The target is a VpsR-related response regulator from Pseudomonas.

Target sequence: MLAMSSPRRLLVVDPCEDCHELLPGLRTIGWAVDSCTLAAVVDRSCDVGLFRLQPFHLERPEAVKDMISRSGTEWIAVLTPDVLKMRNVGNFVCEWFFDFHTLPFDVSRVQVTLGRAFGMACLRG

Starting binder, a 65-residue minibinder: SEEEVEEIEEMLFELNEEYKEKIREIIKNAPEDDEDFDEKIEEAREEYNEKYEELAEKLKEARRQ

Here is the predicted structure of the unmutated complex.
Amino acid sequence: MLAMSSPRRLLVVDPCEDCHELLPGLRTIGWAVDSCTLAAVVDRSCDVGLFRLQPFHLERPEAVKDMISRSGTEWIAVLTPDVLKMRNVGNFVCEWFFDFHTLPFDVSRVQVTLGRAFGMACLRG
Amino acid sequence: SEEEVEEIEEMLFELNEEYKEKIREIIKNAPEDDEDFDEKIEEAREEYNEKYEELAEKLKEARRQ
Repeated sequence: MLAMSSPRRLLVVDPCEDCHELLPGLRTIGWAVDSCTLAAVVDRSCDVGLFRLQPFHLERPEAVKDMISRSGTEWIAVLTPDVLKMRNVGNFVCEWFFDFHTLPFDVSRVQVTLGRAFGMACLRG
Repeated sequence: SEEEVEEIEEMLFELNEEYKEKIREIIKNAPEDDEDFDEKIEEAREEYNEKYEELAEKLKEARRQ
């Protein structure tokens, strides 16, 4: 079999331990996974983004909004259920992110969402 | 066709808004001890995913024309 195309690139922003342990599973299903801090995201490119969202990010949301707005890439928030239930967080996630997953998550379910996000970015073209 | 693309894009927008409103309702109505919270979220997402895939395939086809 000839593998002529590059693997799809996934950028994981501001991961912590509960997100970090899931990255090998995403590599196993075929994603080229890299990570960085929110501050460094301006220098990176990717096909799909994951953002490990914590409440402090929304105290000054401009960097997150800029990340989402400046690329032709769709972004998926990853967060705990308790954080999602905070009213300001739930509203922000629904308004700004393509989709989200609560931790701990099932890699196979996240793969479906990653595929949808990649497909949407391609459809927008 | 251009008209078909615009119609499908509107349908995708409305579908996304319906999905996000369901998510907001699940969050808003969750009791402190909602043992089913994650399941409710996943059920809403699965329903959305099915409808999304149908519309996305139609959009892809409409753009080839």

Every structure and every binding outcome described here is computed by a model; none has been measured in the lab.

The first variant carries two substitutions in the binder's helix 2, E42A and N49K. In the starting design, the template here, E42 lies against the target's R109, and N49 hydrogen-bonds to the target's R116. The pair is predicted to be severely damaging to binding. The model no longer settles on a reliable placement for the binder, so the new contacts can't be read. One plausible factor is charge: K49 would bring a positive side chain to a spot where the target already offers the positive R116.

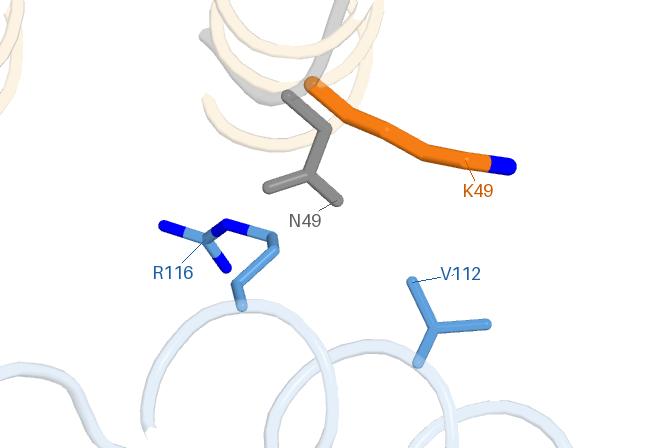
Close-up of N49K on the binder, with the old side chain in gray, the new one in orange and target residues V112 and R116 in blue. Dashes in these pictures mark polar contacts in a single prediction; only those that persist from model to model count as bonds in the text.

The next variant pairs K20M in helix 1 with E42Q in helix 2. The K20 side chain hydrogen-bonds to the target backbone at C94 and F97 and rests on C94, while E42 again lies against R109. Together the substitutions are predicted to be tolerated, with binding about level with the template. M20 gives up the hydrogen bonds but still covers C94, and Q42 stays on R109. Retained contact at both positions may be enough to offset the lost polarity.

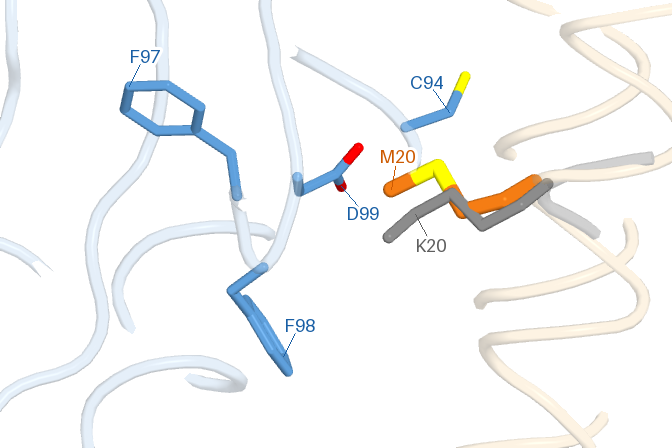
Close-up of K20M on the binder, near target residues C94, F97, F98 and D99.

Now come E2P, near the start of helix 1, and D38L in helix 2. E2 has no lasting contact with the target; D38 hydrogen-bonds to the target's T102. This variant is predicted to boost binding, and it becomes the template. P2 still touches nothing steadily, whereas L38 nestles against P81 and T102. Binder residues I27, A30 and P31 also gain contacts around G90 and K85. A greasy side chain probably suits the proline better than an acid does, though the two substitutions were not tested apart.

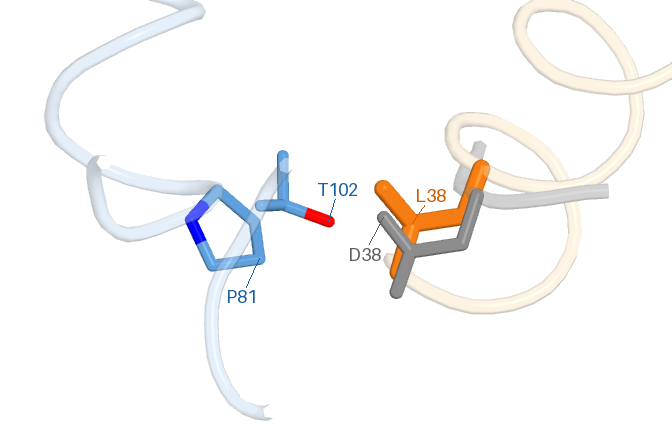
Close-up of D38L on the binder, near target residues P81 and T102.

Four substitutions follow: K20R, D34R, Y52F and L59N. In the template, K20 bonds to the target backbone from C94 to F98, D34 forms a salt bridge with K85, Y52 sits on R116, and L59 covers L123. The modelled interaction gets weaker, and the template stays. R20 keeps only the bond at F97, R34 has lost the salt bridge, and N59 makes just glancing contact with L123. F52, by contrast, holds R116 and adds M120. Swapping D34's negative charge for a positive one near K85 is a likely contributor, but the blame can't be divided among the four.

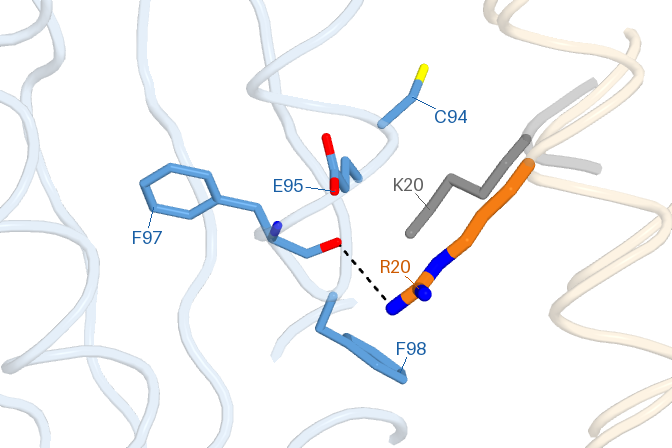
Close-up of K20R on the binder, near target residues C94, E95, F97 and F98.

The variant after that has I27H in helix 1 and Y52Q in helix 2. I27 fills a patch formed by the target's L84, K85 and G90, and Y52 lies on R116. Predicted binding drops steeply, so the template is unchanged. H27 keeps only G90, while Q52 still reaches R116. A polar histidine is probably a poor replacement for isoleucine beside L84, although Y52Q may share in the loss.

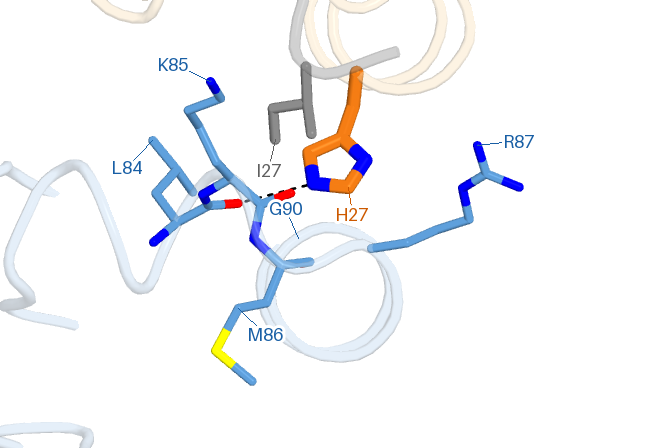
Close-up of I27H on the binder, near target residues L84, K85, M86, R87 and G90.

Another four-part variant combines R24L, E42I, R45K and L59E. R24 rests on C94; E42 pairs its charge with R109; R45 forms a salt bridge with D99, bonds to the backbone of F100 and covers H101; L59 sits on L123. The combination is predicted to diminish binding, and the template is kept. L24 spreads over G90, N91 and C94, and K45 preserves all of R45's listed contacts. I42, however, only grazes R109, and E59 has no steady partner. Losing an acid beside R109 and a greasy residue beside L123 may both matter.

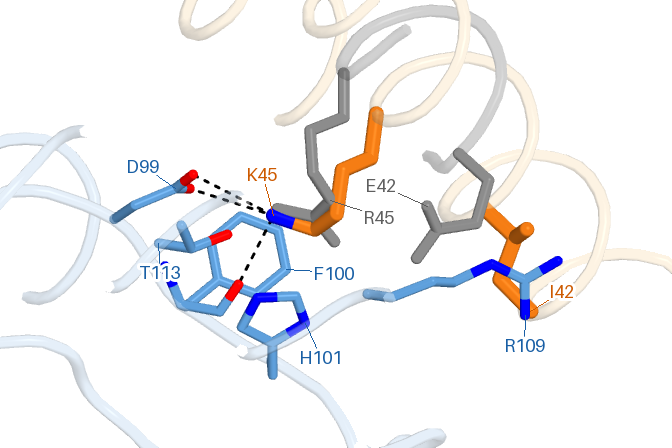
Close-up of R45K and E42I on the binder, near target residues D99, F100, H101, R109 and T113.

K20L, K22I, A30P and P31A are introduced together next. K20 makes its usual backbone bonds, K22 points at nothing steady, and the loop residues A30 and P31 both meet the target's K85, P31 through its own backbone. The model predicts little change, and the template stays in place. L20 now only brushes C94, F97 and F98, I22 remains without a partner, P30 still covers K85, and A31 loses its bond. Elsewhere, L12 and E9 gain contacts at M120 and L123, which could compensate.

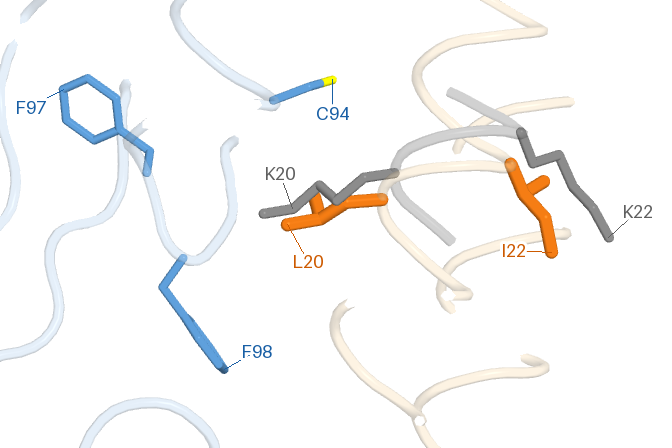
Close-up of K20L and K22I on the binder, near target residues C94, F97 and F98.

The following variant holds L12I, N16H and I23L in helix 1, plus Y48H in helix 2. L12 and N16 have only fleeting contact with L123 and F98 respectively; I23 covers C94 and F100; Y48 lies on R116 and hydrogen-bonds to it. The set is predicted to be advantageous, and this variant becomes the template. I12 settles on M120 and L123, H16 on F98 and M120, and neighboring F13 joins them on M120 and L123. L23 keeps F100 but not C94, and H48 keeps R116 without the bond. The larger, aromatic H16 probably helps cover F98, but no single substitution can claim the gain.

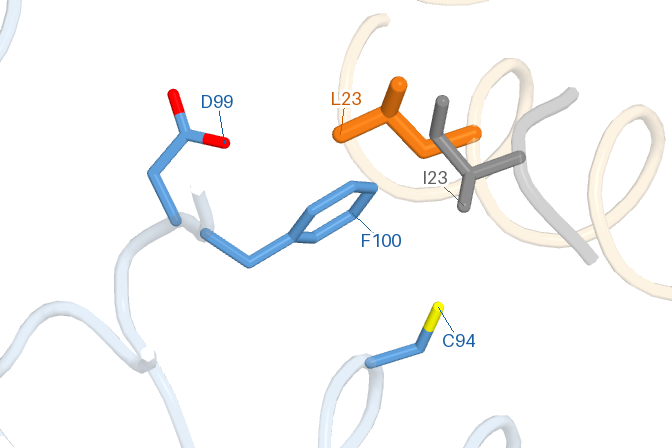
Close-up of I23L on the binder, near target residues C94, D99 and F100.

H16W and L38S are tried on this new template. H16 covers F98 and M120, and L38 covers P81 and T102. A predicted loss results, and the template is retained. W16 holds both target residues and even adds a bond to the backbone of F98, while S38 barely meets P81 and T102. Serine is small and polar, so the weakened greasy contact at position 38 is a reasonable suspect.

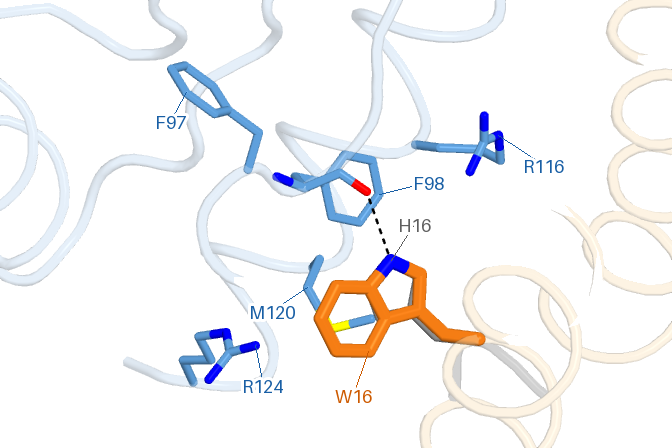
Close-up of H16W on the binder, near target residues F97, F98, R116, M120 and R124.

Here the substitutions are H16A, K20T, R24K and P31A. They alter the cover on F98 and M120, the side-chain bonds to the backbone of C94 and F97, the packing on C94, and the loop's backbone bond to K85. Binding is predicted to weaken, leaving the template as it was. A16 and A31 touch nothing steadily, T20 only skims C94, and K24 still rests there. Smaller side chains at 16 and 20 probably leave target surface uncovered.

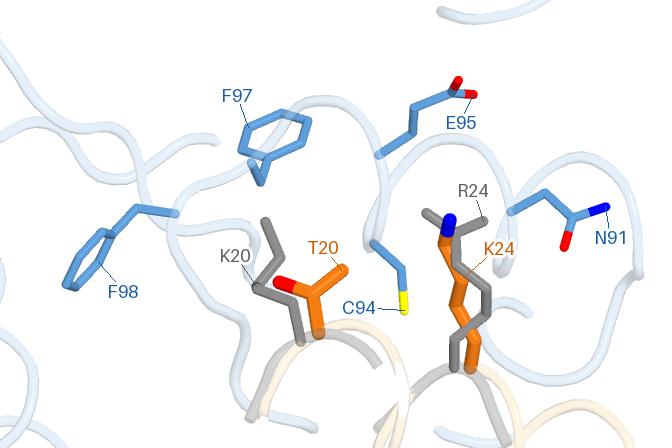
Close-up of K20T and R24K on the binder, near target residues N91, C94, E95, F97 and F98.

This variant brings E4R, H16Y, D34N and E42D. E4 has no steady contact, H16 sits on F98 and M120, D34 forms a salt bridge with K85, and E42 does the same with R109. The changes are predicted to be tolerated, without displacing the template. R4 stays idle, Y16 keeps its packing and bonds to the backbone of F98, N34 trades the salt bridge for hydrogen bonds to D82 and K85, and D42 keeps its salt bridge. Similar chemistry at the contact positions may explain the small effect, even though R45 loses its salt bridge with D99.

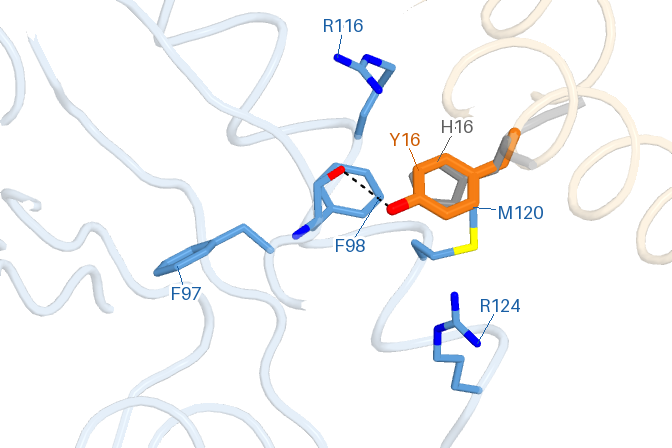
Close-up of H16Y on the binder, near target residues F97, F98, R116, M120 and R124.

D33A in the loop and Y52H in helix 2 come next. D33 merely brushes K85, and Y52 lies on R116. The modelled interaction is essentially unchanged, and the template carries on. A33 packs against P81 and K85, and H52 still covers R116. Both are aromatic at position 52, which may be why the swap costs little.

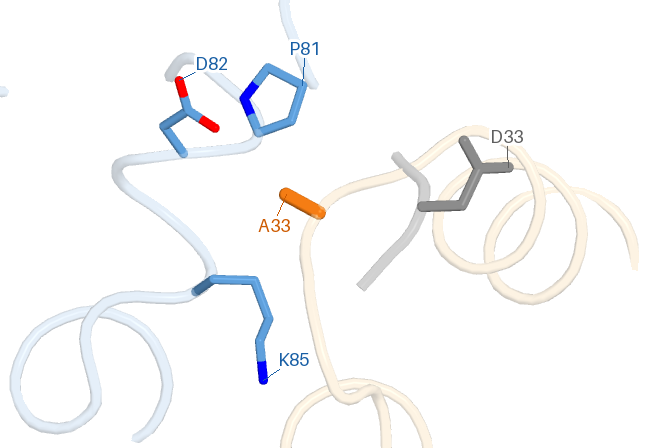
Close-up of D33A, with the old binder laid onto the new pose, near target residues P81, D82 and K85.

Next, R24W is combined with Y52F. R24 rests on C94 and Y52 on R116. Predicted binding barely moves, so the template stays. W24 reaches across G90, N91 and C94, and F52 holds R116. The wider contact of the large tryptophan brings no predicted gain, and the contacts don't say why.

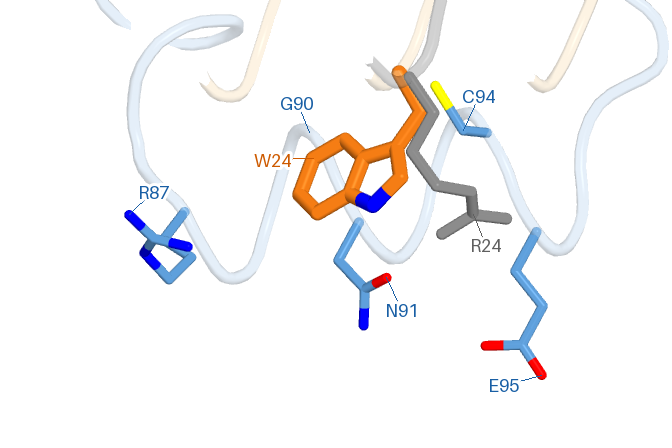
Close-up of R24W on the binder, near target residues R87, G90, N91, C94 and E95.

The next pair is E32I in the loop and N49Y in helix 2. E32's backbone bonds to K85; N49 packs on V112 and hydrogen-bonds to R116. The model foresees a large loss, and the template is kept. I32 has no steady contact. Y49 reaches R109, V112 and T113 but no longer bonds to R116, and several helix 1 contacts shift. The bulk of tyrosine may disturb the fit, though E32I could also contribute.

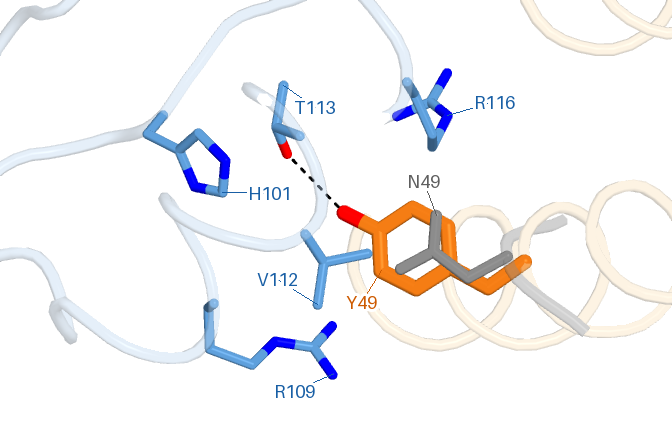
Close-up of N49Y on the binder, near target residues H101, R109, V112, T113 and R116.

Two helix 2 substitutions follow, L38V and R45K. L38 covers P81 and T102, and R45 engages D99, F100 and H101. Together they are predicted to be badly damaging, so the template survives. V38 keeps P81 but loses T102, as might be expected of a shorter side chain. K45 retains the salt bridge, the backbone bond and the packing, so the contacts don't fully explain so large a drop.

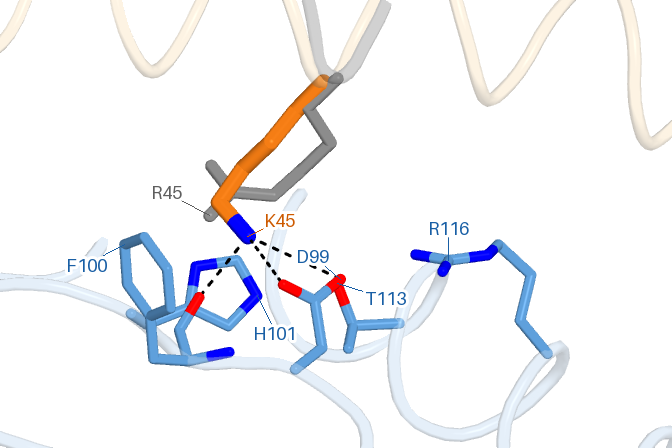
Close-up of R45K on the binder, near target residues D99, F100, H101, T113 and R116.

R24Q and E46D make up the next variant. R24 sits on C94, and E46 only grazes R109. The prediction is near-neutral, with no change of template. Q24 stays on C94 and adds a hydrogen bond to N91, while D46 forms a salt bridge with R109. N49 meanwhile loses its packing on V112, which may cancel part of the benefit.

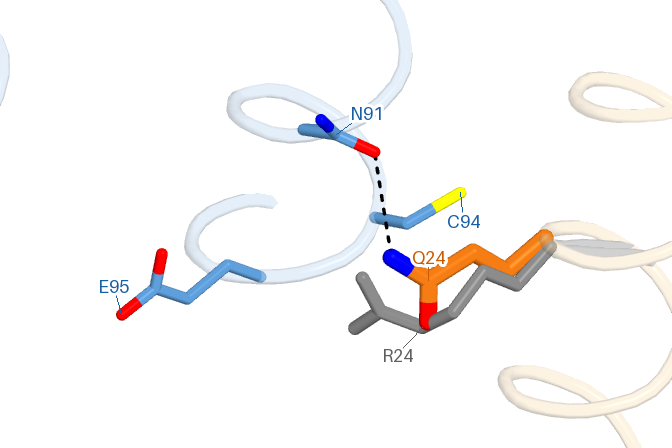
Close-up of R24Q on the binder, near target residues N91, C94 and E95.

M11Q, R24A, A30P and F37L arrive together. M11 has no steady contact, R24 rests on C94, A30 on K85, and F37 on L84 and K85. Binding is predicted to hold roughly steady, and the template remains. Q11 is still idle, A24 stays on C94, P30 lets go of K85, and L37 keeps K85 but not L84. Leucine is still greasy, which may soften the loss of the aromatic ring.

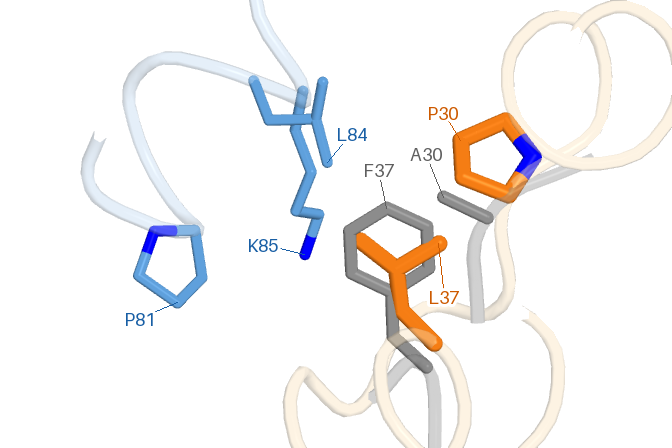
Close-up of F37L and A30P on the binder, near target residues P81, L84 and K85.

Next come K20E, L23E, D33E and E42G. K20 bonds to the backbone of C94 and F97, L23 covers F100, D33 brushes K85, and E42 pairs with R109. The variant is predicted to impair binding, and the template stands. E20 only skims F97 and F98, E23 stays on F100 but brings its negative charge close to the target's D99, E33 is little different from D33, and G42 touches nothing steadily. Repulsion at D99 and the lost salt bridge at R109 are both plausible causes.

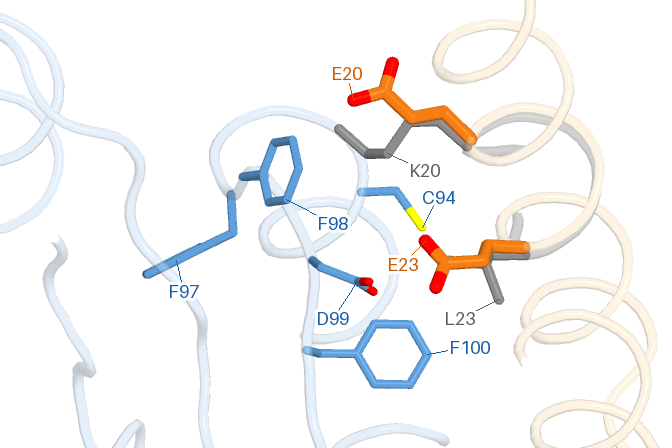
Close-up of K20E and L23E on the binder, near target residues C94, F97, F98, D99 and F100.

The last variant has F13W and R24I, both in helix 1. F13 covers M120, L123 and R124, and R24 rests on C94. The predicted effect is negligible, and the template is unchanged. W13 keeps M120 and L123 but loses R124, and I24 stays on C94. One large aromatic replacing another probably preserves most of the greasy contact.

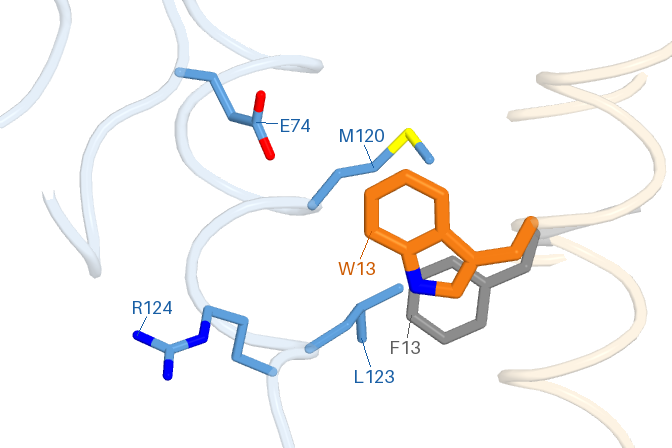
Close-up of F13W on the binder, near target residues E74, M120, L123 and R124.

The best design overall is therefore the starting binder with E2P, L12I, N16H, I23L, D38L and Y48H, and it is predicted to bind better than the start.

Final binder: SPEEVEEIEEMIFELHEEYKEKLREIIKNAPEDDEDFLEKIEEAREEHNEKYEELAEKLKEARRQ

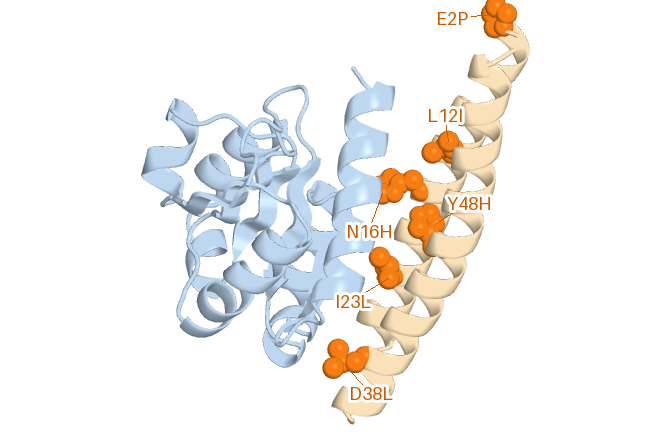
The whole final complex, with the target in pale blue, the binder in pale orange and the side chains that differ from the start as orange spheres.

What does this target want from a binder? The predictions favor greasy side chains at 12 and 13 over M120 and L123, at 23 and 41 over F100, and at 27 and 37 around L84. Position 38 favors leucine against P81 and T102; serine and valine both appear in losing variants. At 16, histidine or tyrosine seems to suit F98 and M120, while alanine and tryptophan appear in weaker combinations.

Charge matters too. An acid at 42 suits R109, although glutamine is tolerated. Arginine at 45 is the safer choice beside D99, since lysine appears only in losing variants, never alone. Asparagine at 49 is best left in place near R116: lysine and tyrosine both coincide with large predicted losses, each with a partner substitution. Position 52 accepts phenylalanine or histidine over R116, and position 24 accepts many side chains over C94. At 20, methionine and leucine are tolerated, so lysine's bonds don't look essential.

The things to avoid, as far as these predictions go, are a positive charge at 34 near K85, a negative one at 23 near D99, and polar replacements at 27. Because most substitutions were tested in groups, these are leanings rather than rules.